# Designing a nanobody against an AraC family regulator from Vibrio

A surface that combines leucine-rich helices with extended strands poses two chemical problems at once. A binder must cover the nonpolar side chains with groups of matching shape, and it must replace the hydrogen bonds that the exposed backbone would otherwise make with water. The site considered here belongs to an AraC family transcriptional regulator from Vibrio sp. EA2, and the sequence may represent just one domain. All structures and binding outcomes below come from computation, not experiment.

Target sequence: SLTTVEMALPYPTDKRLIQICHLLQDQPASRQSIDEWGKRVGLTGRSVSRLFMNQTGMTFQKWRQRVRLLHALSLLLKPEPIAQVAYQCGYDSLSAFNQAFKLQFGCTASQLPLTLMQL

Starting nanobody (VHH): QVQLQESGGGLVQAGGSLRLSCKASGITFSTYFMTWYRQAPGKERELVALIDDESRTRTVDSVKGRFTISRDNVQNTVYLEMNNLKPEDTAVYYCNAINVRTGAEYWGQGTQVTVSS

Structure prediction before any mutation:
Amino acid sequence: SLTTVEMALPYPTDKRLIQICHLLQDQPASRQSIDEWGKRVGLTGRSVSRLFMNQTGMTFQKWRQRVRLLHALSLLLKPEPIAQVAYQCGYDSLSAFNQAFKLQFGCTASQLPLTLMQL
Amino acid sequence: QVQLQESGGGLVQAGGSLRLSCKASGITFSTYFMTWYRQAPGKERELVALIDDESRTRTVDSVKGRFTISRDNVQNTVYLEMNNLKPEDTAVYYCNAINVRTGAEYWGQGTQVTVSS
């Protein structure tokens, strides 16, 4: 095999943390803190942070960033202004969005003009 | 088991054309976004072209008008048609598949494209 397998969103096993993961994917632009997410499932933010790392190998903040950037890909191919895409992904500025996008994908979203579909 | 197999690379003179293919197996291909990346020696990997599950596309400015990404969901294959090739297009080209809903992501091993002057 020449294919590299990667798990971009490793899920935890704890049902309370799984609930948080589903909510993050449903609300990628949410700015709720780890403490606020914890309260929704009866955990402190510290407990969420510890359990999340132990069960996924990834910090809560990095996991959320990946959710936002995957959401960005789903929006990027629509004929919407890139600044609107950034806002819908929870970023306060196009500059911050482009920096995060470039780190993940190797170019800024602004460097990818929409190409009309060829028939 | 998931496999992405690139083909179609090689040596070509400047101004020439190549068509890269990436055949996928082990995934529900039609639900994946497909991307071509390239990496030249001593440079960082860069996204070249992206095609979503509805065949909408984006290409990076440096290859706009020269490269075209397309997909065939019956043959589970994504293509990169490369025209008017330049020496600066010389790189290893990588196929990438990502399901934006689940976060599953797969990479091919790459195919070399070399453009001589």

Numbering is sequential along each chain and follows no antibody scheme. Target residues are labelled as such, and all others belong to the nanobody, whose binding loops are CDR1, CDR2 and CDR3. In the starting model, CDR3 and the following framework run along the target's N-terminal strand, CDR2 meets its C-terminal stretch, and all three loops touch the helix carrying target Leu73 and Leu77. Each mutant is compared with the reference, meaning the best design up to that point.

## 1. Positions 103 and 105

The substitutions are glycine 103 to tryptophan and glutamate 105 to phenylalanine, both in CDR3. The original residues form backbone hydrogen bonds with target Ala8 and Glu6, respectively, and Glu105 lies near the like charge of target Glu6.

The calculation strongly disfavors the mutant and yields no reliable complex. The aromatic rings may disrupt the backbone pairing, outweighing any relief of charge repulsion.

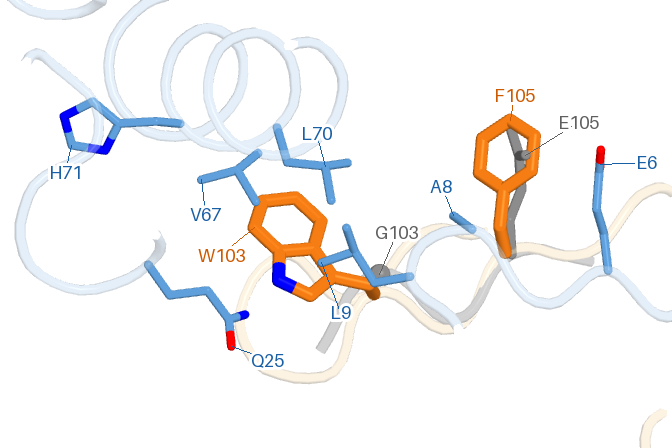
Trp103 and Phe105 are overlaid on the reference pose near target Glu6, Ala8 and Leu70, with old side chains gray, new ones orange and target residues blue. Only one of the repeated predictions is pictured each time, with dashes for its possible hydrogen bonds; the text counts only contacts that most of the models share.

## 2. Positions 100 and 104

Also in CDR3, valine 100 to leucine is paired with alanine 104 to tyrosine. Val100 rests against target Leu73 and Ser74, while Ala104 has no persistent partner.

This pair is favored and becomes the reference. Leu100 keeps the same partners, Tyr104 meets target Ala8, and Thr102 gains a backbone hydrogen bond with target Leu9. Fuller coverage of the target strand probably helps, although the two contributions cannot be separated.

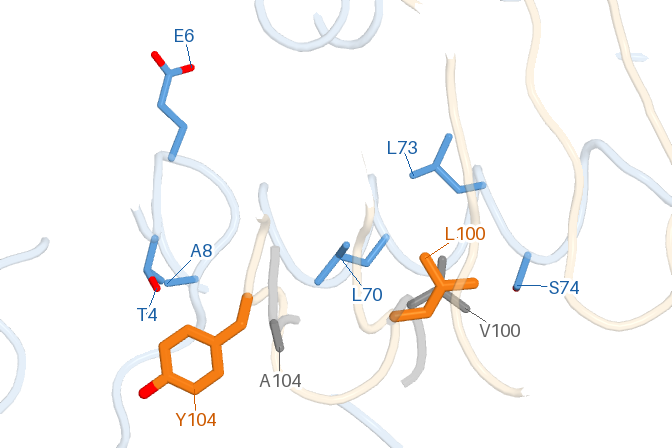
Leu100 and Tyr104 appear with target Ala8, Leu73 and Ser74.

## 3. Positions 50 and 103

The mutant combines leucine 50 to methionine in CDR2 with glycine 103 to lysine. Leu50 contacts target Leu77 and Leu112, and Gly103 bonds to the backbone of target Ala8.

The calculation favors it, and both substitutions are carried forward. Met50 lies against target Leu73, Leu76 and Leu77. Lys103 preserves the backbone bond and reaches target Leu9 and Leu70, while Tyr104 now touches target Met7. Both new side chains are long and flexible, which may let them conform to the leucines.

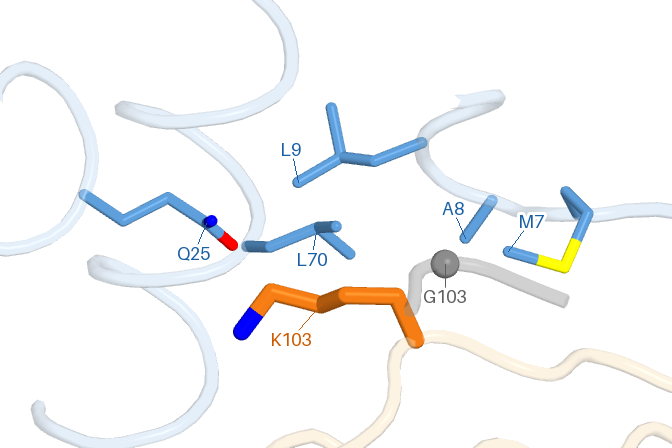
Lys103 is shown with target Ala8, Leu9 and Leu70.

## 4. Positions 98 and 101

Within CDR3, the substitutions are isoleucine 98 to leucine and arginine 101 to glutamine. Ile98 contacts target Ala8 and Leu70, whereas Arg101 has no lasting contact in the reference.

The result is disfavored. Leu98 only grazes target Leu70 and Leu73, and Gln101 finds no partner. Moving the branch point of side chain 98 plausibly loosens its fit, though the lost charge at 101 could also matter.

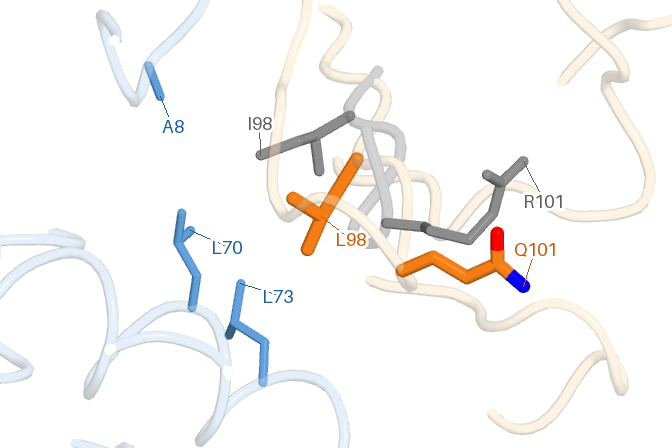
Leu98 and Gln101 are drawn with target Ala8, Leu70 and Leu73.

## 5. Positions 52 and 56

Aspartate 52 to leucine and arginine 56 to tyrosine replace charged CDR2 residues that both lean on target Leu77.

The mutant is heavily disfavored, and its placement becomes uncertain. Nonpolar groups would seem to suit a leucine neighbor, so the fault may lie in their shape or in the conformation of the loop.

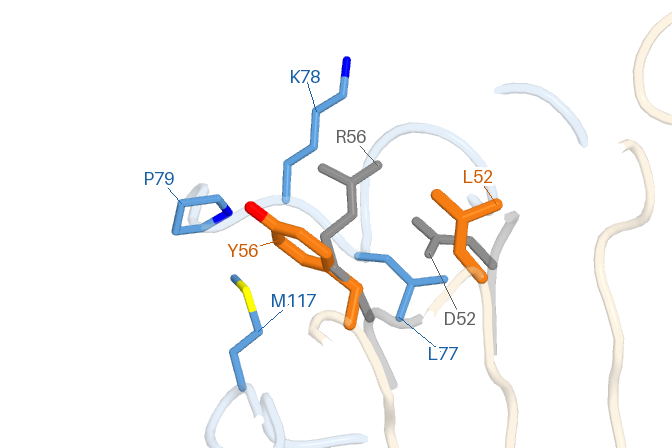
Leu52 and Tyr56 are superposed on the reference pose near target Leu77 and Pro79.

## 6. Positions 52 and 54

Here aspartate 52 to leucine accompanies glutamate 54 to phenylalanine. Asp52 touches target Leu77, and Glu54, further along CDR2, makes no regular contact.

The calculation disfavors this by a wide margin, again without a dependable complex. Leu52 is common to this mutant and the previous one, which casts suspicion on it without clearing its partners.

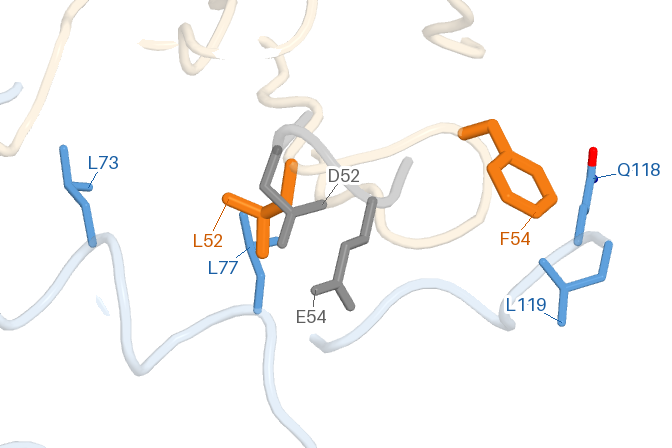
Leu52 and Phe54 are placed on the reference pose with target Leu73, Leu77 and Leu119.

## 7. Positions 51 and 52

The substitutions are isoleucine 51 to valine and aspartate 52 to glycine. Ile51 brushes target Leu77, and Asp52 sits against it.

The mutant is favored and takes over as the reference. Val51 and Gly52 touch the target only lightly, but Ser55 gains a backbone hydrogen bond with target Met117, and Arg56 moves from target Leu77 to Pro79. Smaller residues may let CDR2 settle against the target's C-terminal stretch, and glycine also removes a charge from beside a leucine.

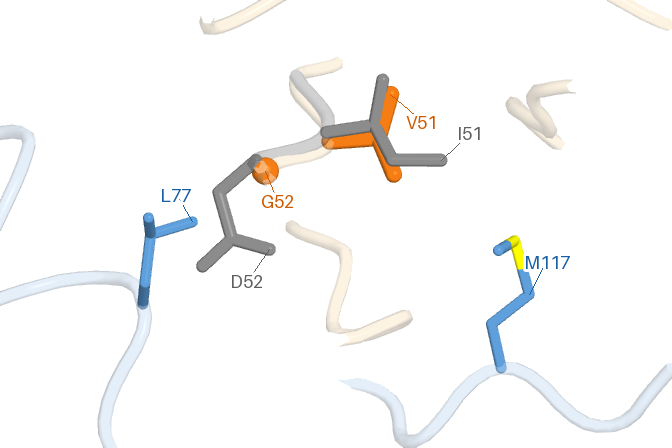
Val51 and Gly52 are shown with target Leu77 and Met117.

## 8. Positions 54 and 56

Glutamate 54 to phenylalanine is combined with arginine 56 to tyrosine. Glu54 has no stable partner, while Arg56 contacts target Pro79 and Leu116.

This combination is strongly disfavored, and no trustworthy binding mode emerges. Phe54 may add exposed nonpolar surface for little return, but either substitution could be responsible.

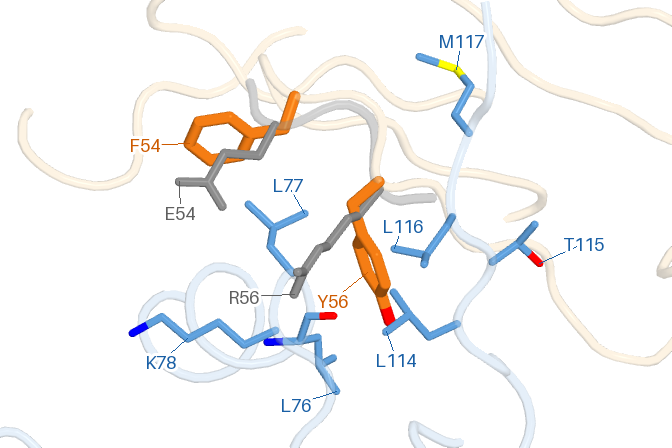
Phe54 and Tyr56 are overlaid on the reference pose near target Leu77, Leu116 and Met117.

## 9. Positions 56 and 103

The mutant carries arginine 56 to tyrosine and lysine 103 to glycine. Arg56 lies against target Pro79 and Leu116, and Lys103 against target Leu9 and Leu70.

The calculation rates it about even with the reference, which is retained. Tyr56 keeps the arginine's partners and adds target Leu77 and Leu114. Gly103 maintains the backbone bond to target Ala8 but loses the leucine contacts. A gain may offset a loss here, and tyrosine can evidently fit at 56 in some backgrounds.

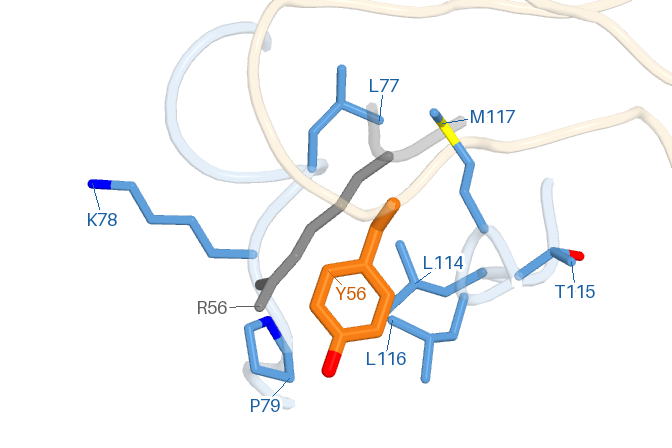
Tyr56 appears with target Leu77, Pro79, Leu114 and Leu116.

## 10. Positions 52 and 56

Glycine 52 to leucine joins arginine 56 to tyrosine. Gly52 skims target Leu77, while Arg56 touches target Pro79 and Leu116.

The mutant is sharply disfavored and cannot be positioned reliably. Since mutant 9 accommodates Tyr56, Leu52 is the likelier cause, consistent with mutants 5 and 6.

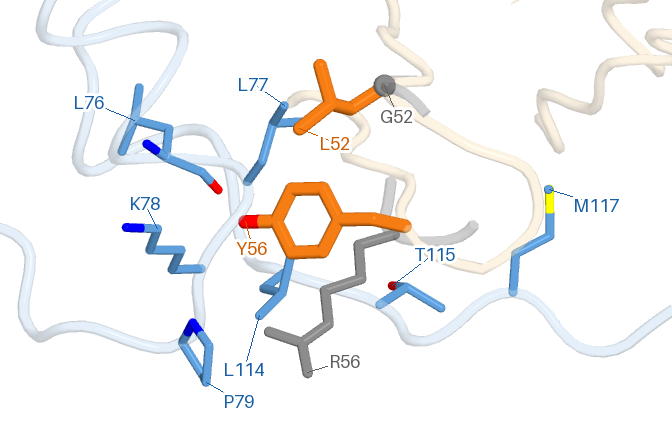
Leu52 and Tyr56 are set on the reference pose beside target Leu77 and Pro79.

## 11. Positions 56 and 98

Arginine 56 to tyrosine is now paired with isoleucine 98 to leucine. Arg56 contacts target Pro79 and Leu116, and Ile98 contacts target Leu70.

The calculation disfavors the pair by a large margin. Tyr56 has no consistent partner, Leu98 lies loosely near target Pro113, and framework Gln109 loses the target's N-terminus. This suggests a displaced nanobody, perhaps because Leu98 fits the helix poorly, as in mutant 4.

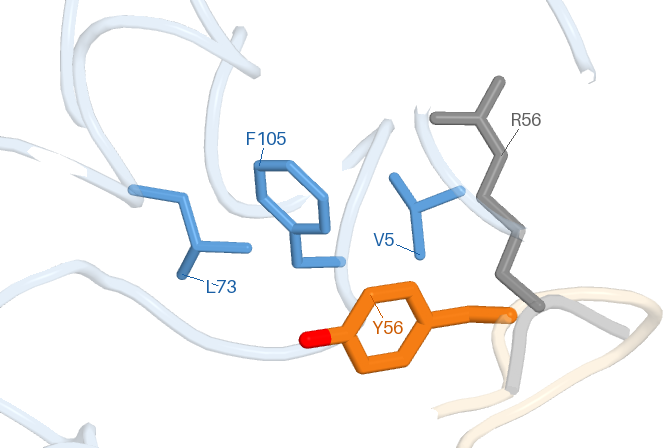
The arginine 56 to tyrosine substitution is shown with the old binder laid onto the new pose, alongside target Val5, Leu73 and Phe105.

## 12. Positions 58 and 102

The substitutions are arginine 58 to phenylalanine in CDR2 and threonine 102 to valine in CDR3. Arg58 hydrogen-bonds to the backbone of target Leu76, Lys78 and Leu112 and nestles against target Pro113 and Leu114. Thr102 just reaches target Met7.

The mutant is strongly disfavored, with no credible complex. Phenylalanine cannot donate the arginine's hydrogen bonds, which is the most likely explanation.

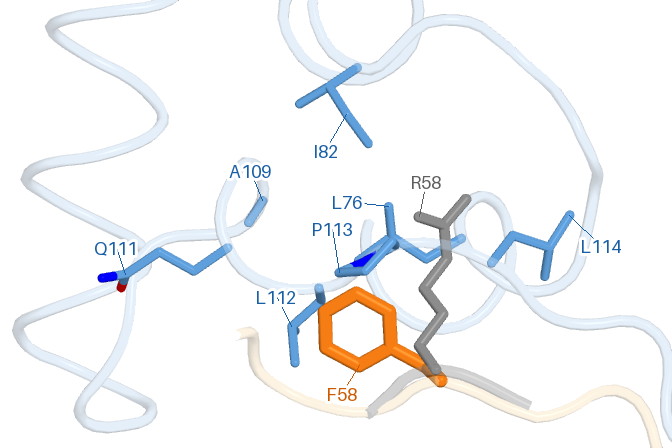
Phe58 is overlaid on the reference pose among target Leu76, Leu112, Pro113 and Leu114.

## 13. Positions 55 and 100

Serine 55 to threonine comes with leucine 100 to asparagine. Ser55 pairs with the backbone of target Met117, and Leu100 covers target Leu73 and Ser74.

The calculation disfavors this mutant. Thr55 keeps its backbone bond and adds target Leu119, while Asn100 hydrogen-bonds to target Ser74 but gives up target Leu73. The polar bond probably does not repay the lost nonpolar contact.

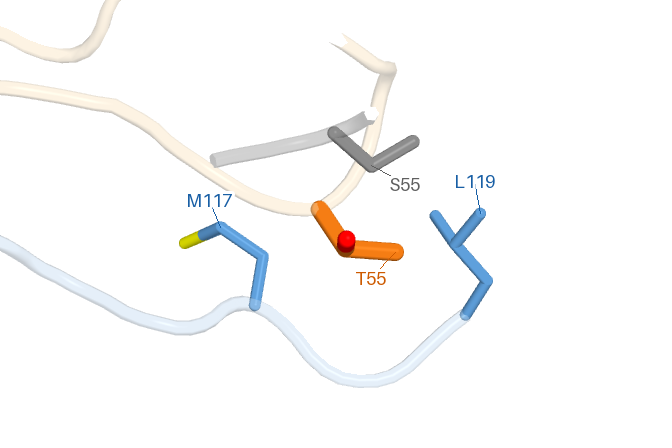
Thr55 is drawn with target Met117 and Leu119.

## 14. Positions 56 and 104

The mutant introduces arginine 56 to proline and tyrosine 104 to proline. Arg56 touches target Pro79 and Leu116, and Tyr104 touches target Met7.

It is heavily disfavored. Pro56 contacts target Leu114 and Leu116, but Pro104 disengages and Ser55 loses its backbone hydrogen bond with target Met117. Proline restricts the backbone and lacks an amide hydrogen, so it may distort either segment where it pairs with the target.

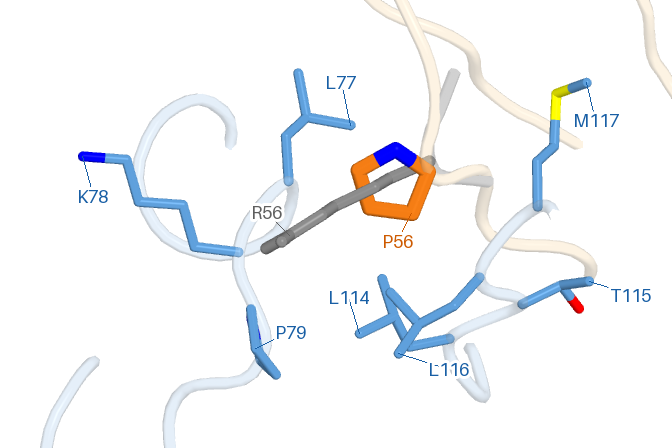
Pro56 appears with target Pro79, Leu114, Leu116 and Met117.

## 15. Positions 102 and 104

In CDR3, threonine 102 to isoleucine accompanies tyrosine 104 to threonine. Both original residues meet target Met7, Thr102 only faintly.

The pair is disfavored by the calculation. Ile102 finds no regular partner, Thr104 merely skirts target Glu6, Met7 and Ala8, and Lys103 loses target Leu70. Threonine is probably too short to cover the strand as tyrosine does.

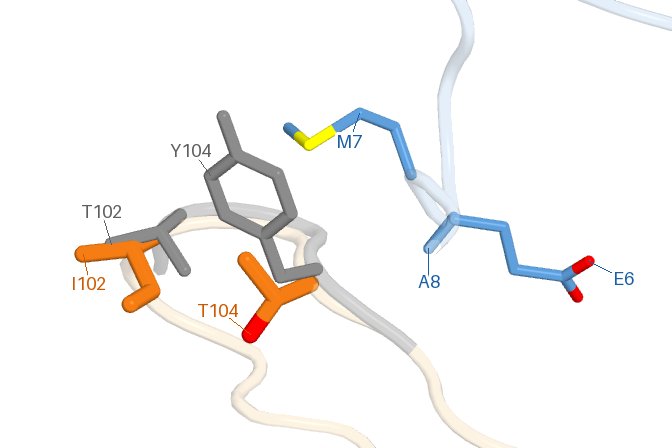
Ile102 and Thr104 are shown with target Glu6, Met7 and Ala8.

## 16. Positions 56 and 58

The substitutions are arginine 56 to leucine and arginine 58 to tryptophan. Arg56 contacts target Pro79 and Leu116, while Arg58 bonds to the backbone of target Leu76, Lys78 and Leu112.

The calculation strongly disfavors the mutant and leaves its position unresolved. As in mutant 12, a rigid ring at 58 seems unable to reproduce the arginine's bonding, although Leu56 may contribute.

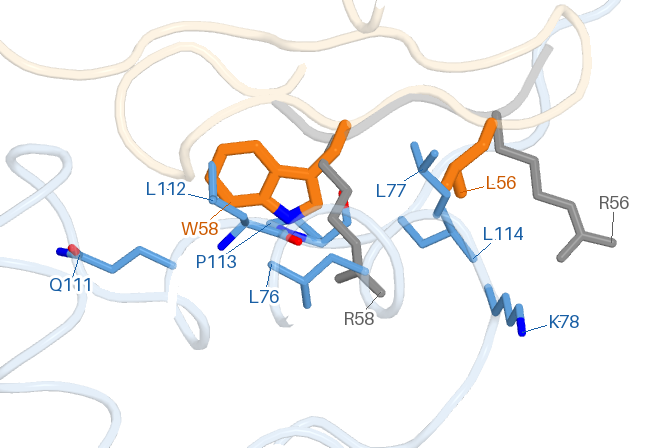
Leu56 and Trp58 are superposed on the reference pose near target Leu76, Lys78 and Leu112.

## 17. Positions 56 and 106

Arginine 56 to lysine is combined with tyrosine 106 to asparagine in CDR3. Arg56 rests on target Pro79 and Leu116, and Tyr106 on target Thr3 and Val5.

This mutant is disfavored. Lys56 exchanges target Pro79 for Leu77, and Asn106 only brushes target Thr4 and Val5. Leu100 and Lys103 also lose helix contacts, suggesting that removal of the ring loosens CDR3 as a whole.

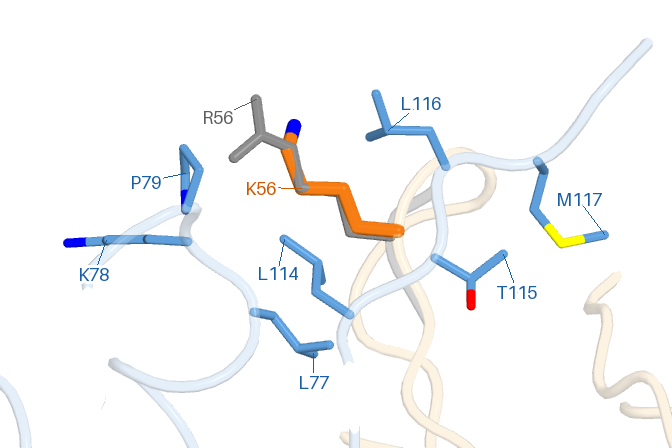
Lys56 is drawn with target Leu77, Pro79 and Leu116.

## 18. Positions 58 and 103

The mutant pairs arginine 58 to alanine with lysine 103 to glycine. Arg58 bridges the backbone around target Leu76 and Leu112, and Lys103 contacts target Leu9 and Leu70.

The calculation disfavors it, though a complex still forms. Ala58 touches only target Leu112, Gly103 keeps only its backbone bond, and Ser55 releases target Met117. Because mutant 9 tolerates Gly103, the missing arginine probably explains much of the loss. Alanine may escape a crowding penalty that rings incur at 58.

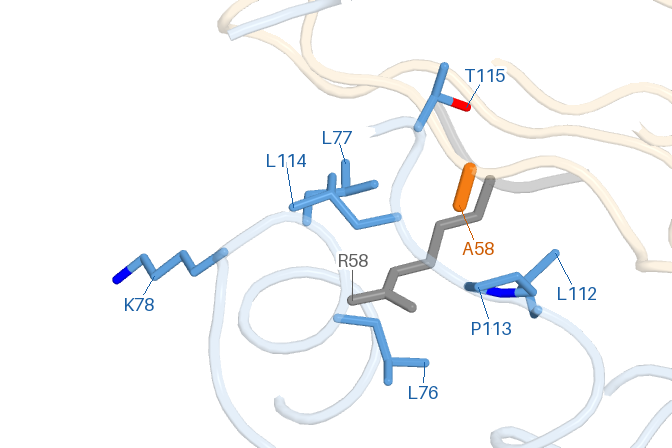
Ala58 is shown with target Leu76, Lys78 and Leu112.

## 19. Positions 52 and 100

The substitutions are glycine 52 to tyrosine and leucine 100 to threonine. Gly52 lightly touches target Leu77, and Leu100 contacts target Leu73 and Ser74.

The mutant is disfavored. Tyr52 lies against target Leu77 and Thr100 retains only target Leu73, while Arg56 loses target Pro79 and Val60 loses target Cys107 and Leu112. CDR2 may have shifted, and Thr100 offers less nonpolar surface. Since tyrosine permits a complex, size alone cannot explain the Leu52 results.

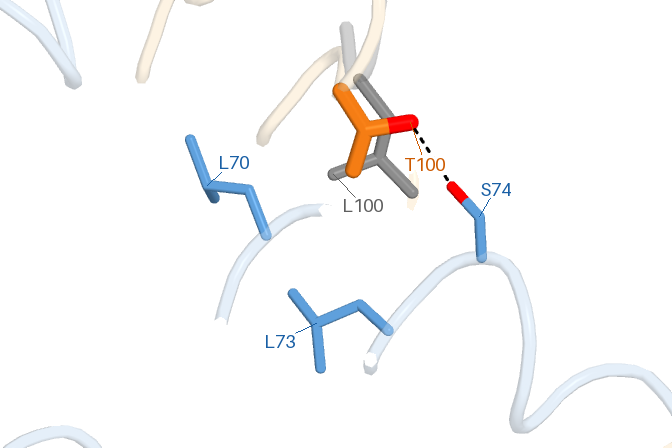
Thr100 appears with target Leu70, Leu73 and Ser74.

## What the target asks of a binder

Mutant 7 is the best design overall. It is strongly favored over the start and has a confidently predicted interface, having accumulated Met50, Val51, Gly52, Leu100, Lys103 and Tyr104.

Final sequence: QVQLQESGGGLVQAGGSLRLSCKASGITFSTYFMTWYRQAPGKERELVAMVGDESRTRTVDSVKGRFTISRDNVQNTVYLEMNNLKPEDTAVYYCNAINLRTKYEYWGQGTQVTVSS

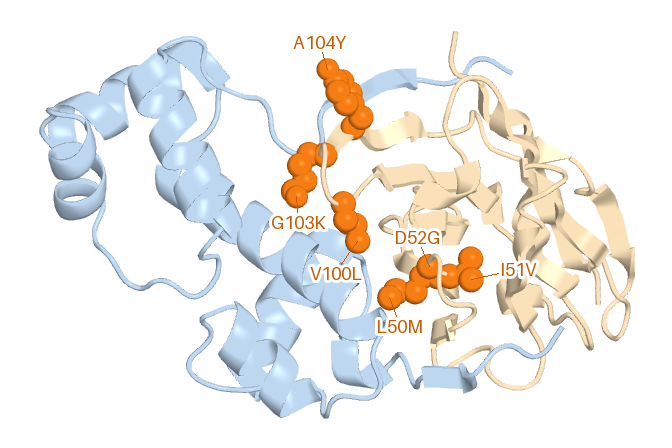
The final complex shows the target in pale blue and the nanobody in pale orange, with side chains that differ from the start as orange spheres.

Every mutant carries paired substitutions, so preferences at single positions remain inferences. The predictions favor backbone pairing at both ends of the target chain: Lys103, Glu105 and Trp107 with target Ala8, Glu6 and Thr4, and Ser55, Thr57 and Asp61 with target Met117, Thr115 and Gln111. Arginine at 58 appears central, donating hydrogen bonds to the target backbone from within a nonpolar surround.

Against the helical leucines, the models favor methionine at 50, isoleucine at 98, leucine at 100 and the long chain of lysine at 103, while Phe33 and Leu47 remain against target Leu73 and Phe105, respectively. Tyrosines at 104 and 106 cover the N-terminal strand. Small residues suit 51 and 52, and 56 takes arginine or, in one background, tyrosine.

The predictions argue against leucine at 52 or 98, phenylalanine at 54, replacing Arg58, and small polar residues at 100, 104 or 106. They also disfavor rings at 103 and 105 together and prolines at 56 and 104 together. Added nonpolar surface is expected to improve binding mainly where it leaves the backbone hydrogen bonds intact.